User: What surface does this nanobody cover on its target, a bacterial phage-associated protein of the BcepMu gp16 family?

Target: MKSFKEPVTHEEFSRIRAGFIAQGASFSGWCKLHQVTPSNAKAALVGSWNGPKAKELRTKIIAASGIDQLD

Starting nanobody: QVQLQESGGGLVQPGGSLRLSCAASGFTISSYPLSWVRQAPGEGREWVSDITWRRGTTYYADSVKGRFTIARDNVKNTLYLLMDSLKSDDTAVYYCARLGPPNSYSDSDIYWGQGTQVTVSS

In silico complex, binder last:
């Protein structure tokens, strides 16, 4: 499993969205439940928002997507 | 027919403990991510904790870290929230939730239980 302190690429973001879909869920649904906007969550993932809270959110989203369990 | 039914709420003194239960039917709880969310009077909903599918990795809101534990029992098909060191700020209705597939333009769908009241007062 890749360390996700670093921002993700567009291709990696697509895999993250696919990970939620594989669980019968969605990235936007996860965002709603966690009271973050999809825009802020994507910003944390791709690194346009990259402070300590953004890195924490990035890690949480990637883990919730289950992409490391699809391999 | 996905159903979630919370129980175990009640009145407790500050510093006390409670275990909330969420009985699930219509799906296997280890196959879906599950969450606890709470809503205090006059407030919006606040996410509390997640457990991921399969491995069951757990995450917590900063406000509850070190005090609350999310757990599941796959035999009983039941999700738990173990709450310790309760504070008055934890007073809320607690809901369990399962993320579902999108079924509208909003691309979001969440299955909610009916909620269980937790009241922490001296």
């Amino acid at each position: 499993m890749k360390s996700f302190k670093e921002p993700v690429t567009h291709e990696e973001f697509s895999r993250i969205r696919a990970g939620f879909i594989a669980q019968g869920a969605s990235f936007s649904g996860w965002c709603k439940l966690h009271q973050v906007t999809p825009s802020n969550a994507k910003a944390a993932l791709v690194g346009s928002w990259n402070g300590p809270k953004a890195k924490e959110l990035r890690t949480k989203i990637i883990a919730a997507s289950g992409i490391d369990q699809l391999d | 027919q996905v159903q979630l039914q919370e129980s175990g709420g009640g009145l407790v003194q500050p510093g006390g403990s409670l275990r909330l239960s969420c009985a699930a039917s219509g799906f296997t709880i280890s196959s879906y991510p599950l969450s606890w969310v709470r809503q205090a009077p006059g407030e919006g909903r606040e996410w509390v904790s997640d457990i991921t599918w399969r491995r069951g990795t757990t995450y917590y809101a900063d406000s509850v870290k070190g005090r609350f534990t999310i757990a599941r029992d796959n035999v009983k098909n039941t999700l738990y929230l173990l709450m310790d060191s309760l504070k008055s700020d934890d007073t809320a209705v607690y809901y369990c939730a399962r993320l579902g597939p999108p079924n509208s333009y909003s691309d979001s769908d969440i299955y909610w239980g009916q909620g269980t009241q937790v009241t922490v007062s001296s």

Model: It covers a mostly helical patch, with adjoining loops, where nonpolar side chains lie among polar and charged ones. All structures and outcomes here are computed, and none is confirmed by experiment. Numbering runs sequentially along each chain, without an antibody scheme. Every mutation is in the binder, and each variant is compared with the parent, the best design so far.

User: What does T52->N/D107->R do?

Model: It scores below the starting design, which remains the parent. CDR2 gains an amide and a CDR3 charge is reversed, but neither design is placed reliably on the target, so contacts cannot explain the loss.

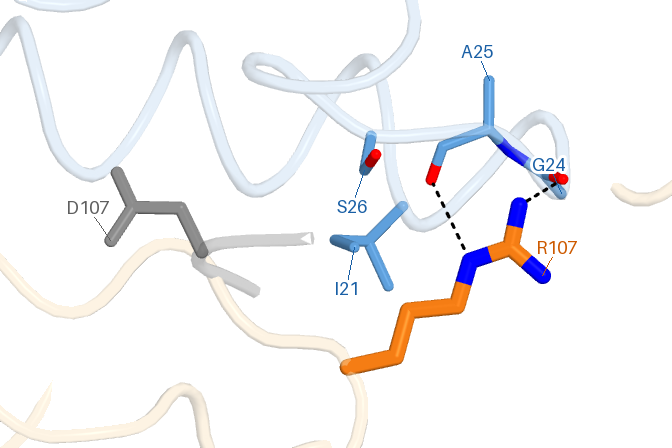
D107->R near target I21 and G24 to S26, with the old binder laid onto the new pose, the old side chain gray, the new orange and target residues blue. In every panel, a dashed line is a polar contact in that particular model; only those that persist from model to model count as bonds in the text.

User: And Y32->V/L99->V?

Model: Predicted binding is stronger, and this becomes the parent. The binder now adopts a defined position: V32 in CDR1 rests against target Q23, and V99 in CDR3 against target A25, G29, W30 and L33. Smaller side chains may let the surfaces meet, though neither mutation is isolated here.

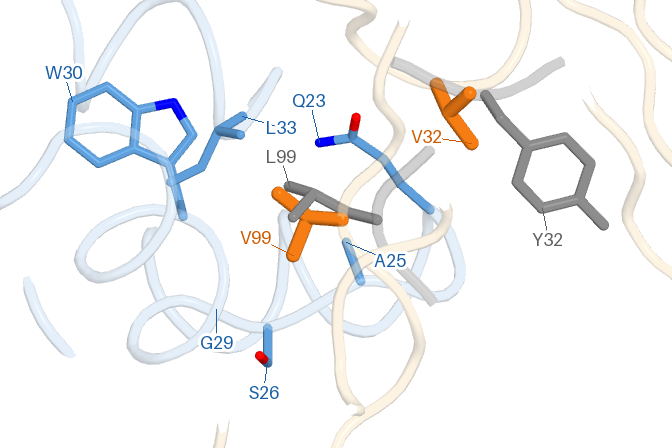
Y32->V/L99->V with target Q23, A25, G29, W30 and L33.

User: What about G100->E/P102->L?

Model: The calculation disfavors it. In the parent's CDR3, G100 grazes target G24, A25 and S26, while P102 lies against target S26. The variant has no dependable placement, perhaps because larger side chains crowd this target loop or reshape CDR3.

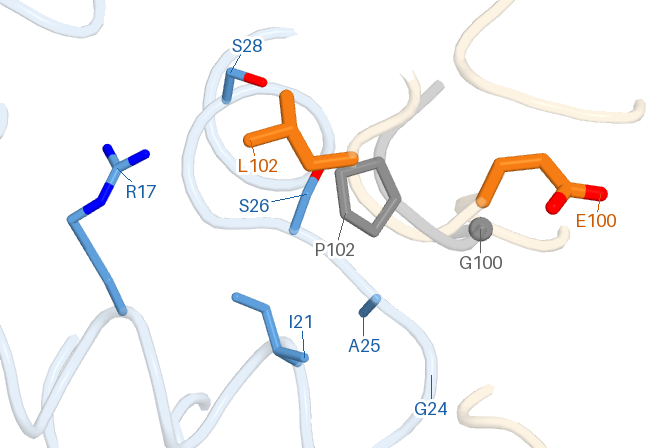
G100->E/P102->L with target R17, I21 and G24 to S26.

User: How does V99->L fare alone?

Model: It is a predicted loss, so valine stays. Valine's fit against target A25, G29, W30 and L33 gives way to an uncertain pose. The shorter side chain seems to suit this nonpolar patch better, at least in this parent.

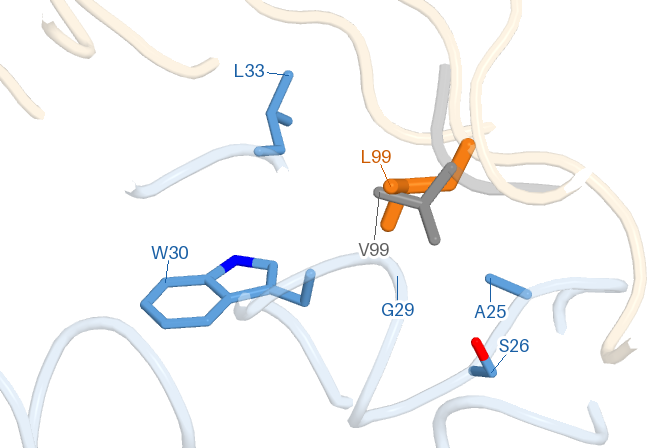
V99->L with target A25, G29, W30 and L33.

User: What happens with V32->S/P33->N?

Model: It scores far above the parent, and both mutations carry forward. The old CDR1 residues both lean on target Q23. S32 only brushes it, but N33 hydrogen bonds to it and to the backbone of target A64, also packing against that alanine. An amide bridging two target helices plausibly explains the gain, though serine may contribute. Binder D62 also loses its proximity to the like-charged target E56.

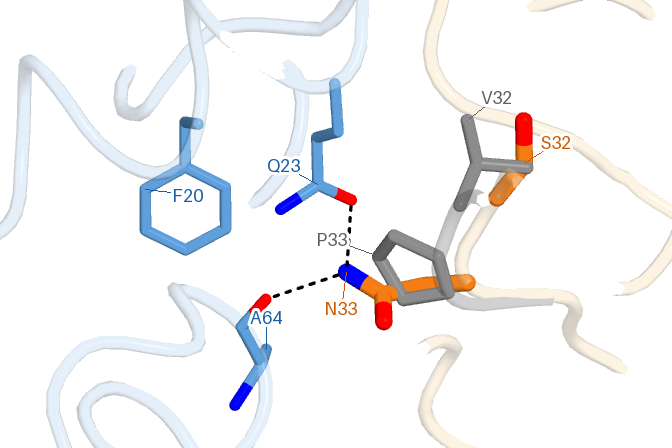
V32->S/P33->N with target F20, Q23 and A64.

User: And S35->R/R55->H?

Model: Predicted binding is much weaker. In the parent, S35 in CDR1 meets target L33, and R55 in CDR2 meets target Q69. The variant cannot be placed with confidence. A long, charged arginine may fit poorly beside that leucine, but the histidine could also matter.

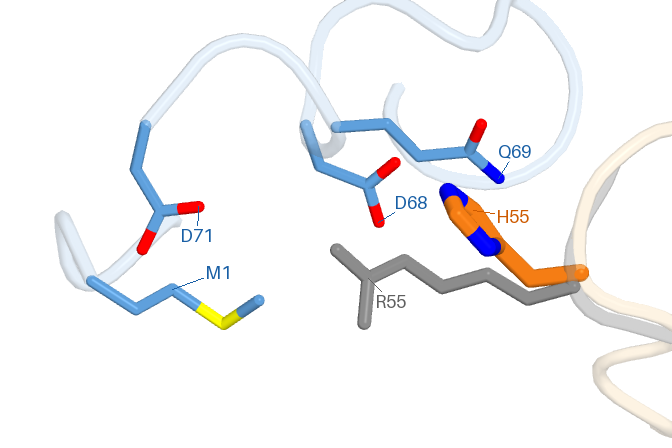
R55->H, laid onto the parent's pose, with target M1, D68, Q69 and D71.

User: What does V99->Y do?

Model: It is predicted to destabilize the complex greatly. No reliable pose remains, suggesting that the space valine fills among target A25, G29, W30 and L33 cannot take a large ring with a polar tip.

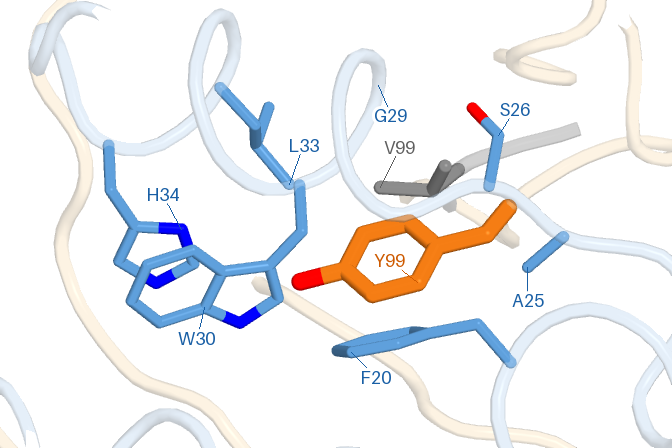
V99->Y with target F20, A25, G29, W30, L33 and H34.

User: How about R55->K/V99->L?

Model: This variant scores far below the parent. K55 still meets target Q69, and L99 keeps valine's partners. Target L33 loses binder S35 and gains binder W112, hinting at a shifted fit, but the contacts do not explain so large a drop.

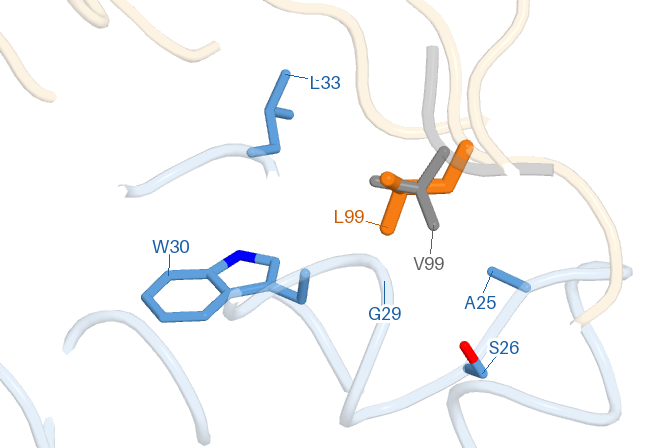
V99->L beside target A25, G29, W30 and L33.

User: And N33->F/Y59->R?

Model: The calculation strongly disfavors it. The parent's N33 bonds to target Q23 and A64, and its Y59 in CDR2 lies against target K60 and A63, whereas the variant's placement is uncertain. Phenylalanine cannot make those hydrogen bonds, and arginine may repel the lysine, so either could be responsible.

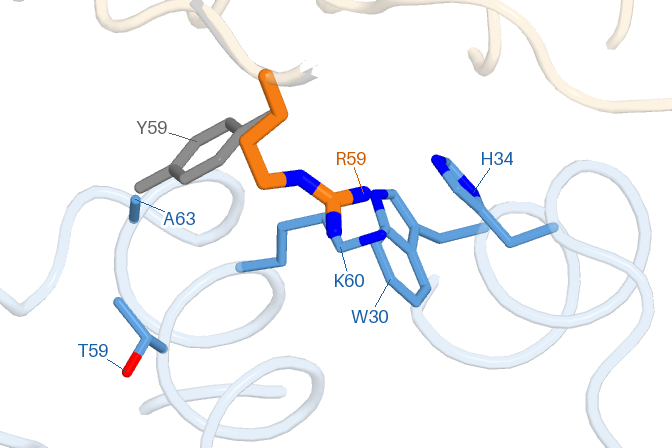
Y59->R, laid onto the parent's pose, with target T59, K60 and A63.

User: What comes of S32->M/A97->M?

Model: A large predicted loss. Binder S32 and A97, the latter in CDR3, only skim target Q23 and L33, respectively. With two methionines the pose is unresolved, so those light contacts may not mean there is room to spare.

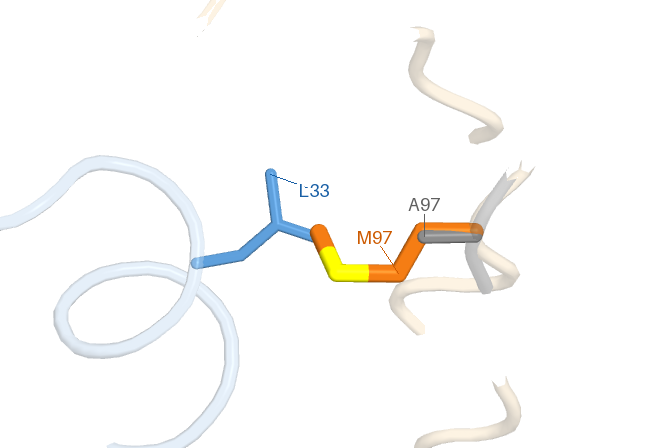
A97->M, laid onto the parent's pose, with target L33.

User: What about R55->F/P101->H?

Model: It scores about level with the parent, which stays. F55 trades arginine's packing against target Q69 for a light touch on D68. In CDR3, where proline grazes target G24 and A25, H101 makes a backbone-to-backbone hydrogen bond with G24. Binder R54 gains target G66, but binder S35 and V37 lose target L33, and V99 loses target W30. These changes may cancel.

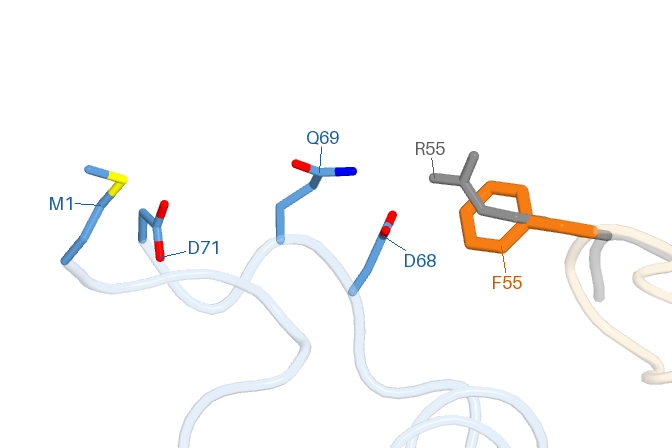
R55->F with target M1, D68, Q69 and D71.

User: How does N33->P fare?

Model: Predicted binding is far weaker. Proline lacks the amide that bonds to target Q23 and A64, and the binder no longer settles into a clear position. This single reversion shows that asparagine matters in this parent, probably through those bonds, although proline also constrains the backbone.

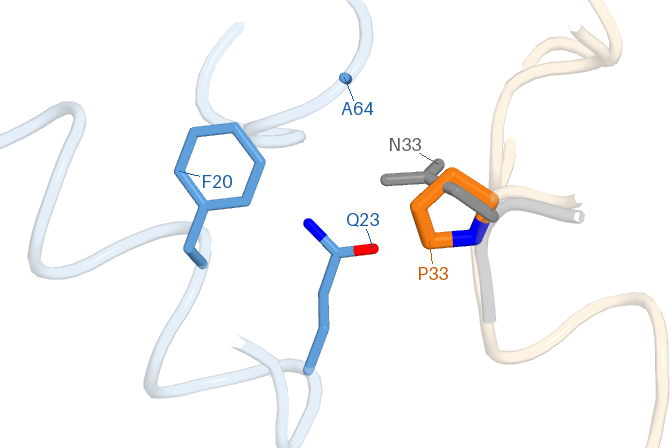
N33->P with target F20, Q23 and A64.

User: And T52->I?

Model: It is predicted to stabilize the complex and joins the parent. Threonine contacts target A63, while isoleucine reaches both A63 and A64, and a larger nonpolar side chain plausibly covers their methyl groups better. Framework W47 also gains a backbone hydrogen bond to target Q35. The gain comes despite binder N33 and W53 losing packing against target A64 and Q23, respectively, and binder D62 nearing target E56 again.

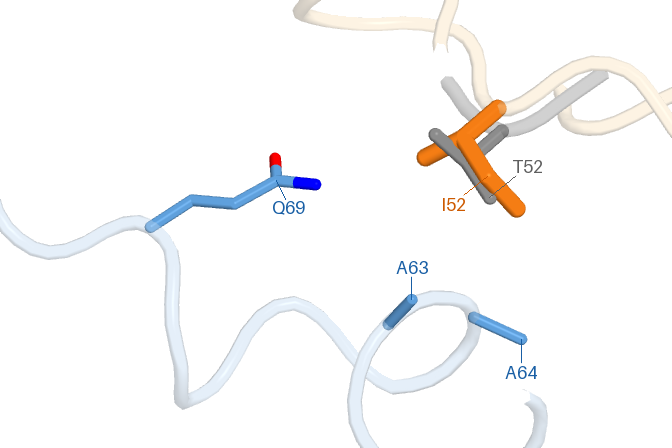
T52->I with target A63, A64 and Q69.

User: What does P101->G do?

Model: It scores below the parent. Glycine replaces proline's packing against target G24 with a hydrogen bond between the backbones, and binder P102 loses its contact with target S26. A more flexible CDR3 may cost more than the bond returns.

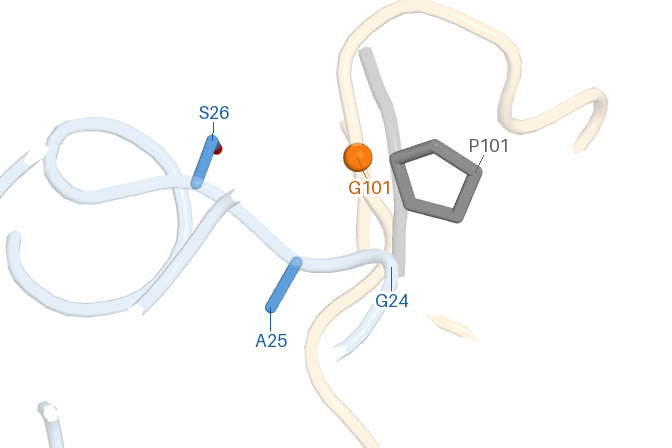
P101->G with target G24, A25 and S26.

User: How about R55->K/Y59->F?

Model: The calculation favors it, making it the new parent. R55 lies against target M1 and Q69, whereas K55 just brushes target D68. F59 keeps tyrosine's contacts with target T59, K60 and A63, so the hydroxyl appears dispensable. The contacts do not reveal which mutation helps, or why.

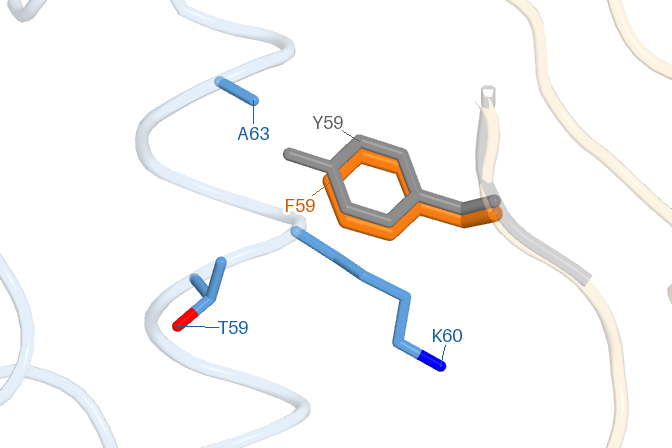
Y59->F with target T59, K60 and A63.

User: And F59->Q/D109->L?

Model: That brings a large predicted loss. The ring's packing gives way to glancing contacts between Q59 and target K60, A63 and A64. In CDR3, D109 skims target S26, S28, G29 and K32, while L109 has no consistent partner. Binder N33 and W53 gain contacts around target Q23, but the binder loses S35's packing against target L33, W47's bond to target Q35 and D62's salt bridge with target K53. Removing either the ring or the negative charge near target K32 could be the cause.

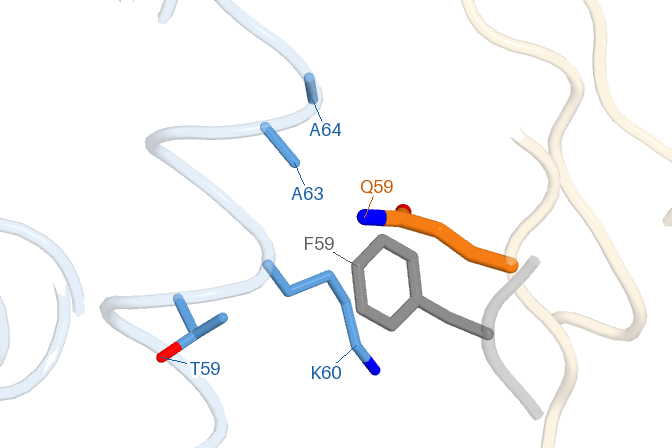
F59->Q with target T59, K60, A63 and A64.

User: What happens with V99->L/S108->V?

Model: Predicted binding is essentially unchanged, and the parent stays. L99 meets target A25, G29, W30 and L33 as valine does, and neither residue at CDR3 position 108 has a lasting target contact. Leucine's earlier cost therefore seems to depend on the rest of the binder.

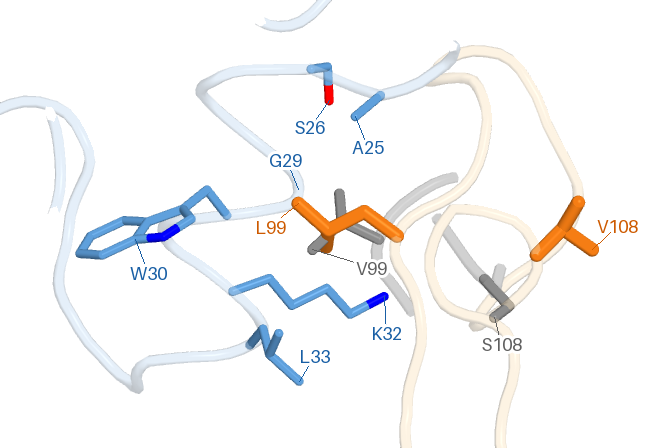
V99->L/S108->V with target A25, G29, W30, K32 and L33.

User: Which design is best overall?

Model: The one carrying Y32->S/P33->N/T52->I/R55->K/Y59->F/L99->V, which scores far above the start and has a confidently predicted interface.

Its sequence: QVQLQESGGGLVQPGGSLRLSCAASGFTISSSNLSWVRQAPGEGREWVSDIIWRKGTTFYADSVKGRFTIARDNVKNTLYLLMDSLKSDDTAVYYCARVGPPNSYSDSDIYWGQGTQVTVSS

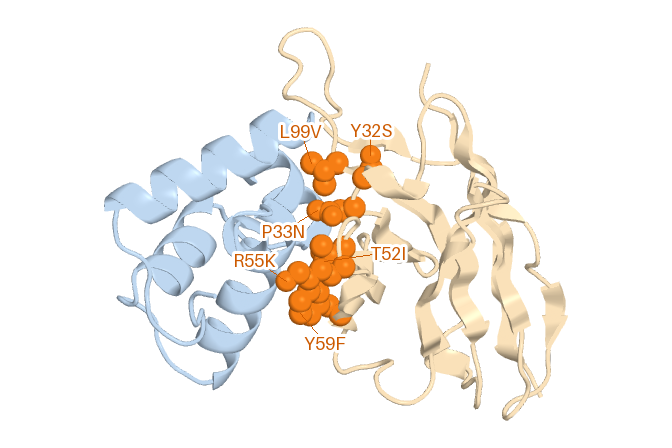
The whole final complex, with the target pale blue, the binder pale orange and side chains that differ from the start as orange spheres.

User: What does this target want from a binder?

Model: The predictions favor asparagine at binder position 33, bonding to target Q23 and the A64 backbone, and a compact nonpolar residue at 99 against target A25, G29, W30 and L33. Valine is the steadiest choice there, with leucine tolerated in only one setting. They also favor isoleucine at 52 over target A63 and A64, and an aromatic ring at 59 along target T59, K60 and A63.

Unchanged binder residues complete the interface. S35, V37, W47 and I110 surround target L33, W47 and D50 hydrogen bond to target H34, R54 bonds to target Q69, and D62 pairs with target K53. P101 and P102 rest on target G24 and S26, and D107 makes a backbone hydrogen bond with target K32.

The predictions argue against tyrosine at 99, proline at 33 and glycine at 101. Less certainly, because those mutations come in pairs, they disfavor long side chains at 32, 35, 97 and 100, and arginine or glutamine in place of the ring at 59.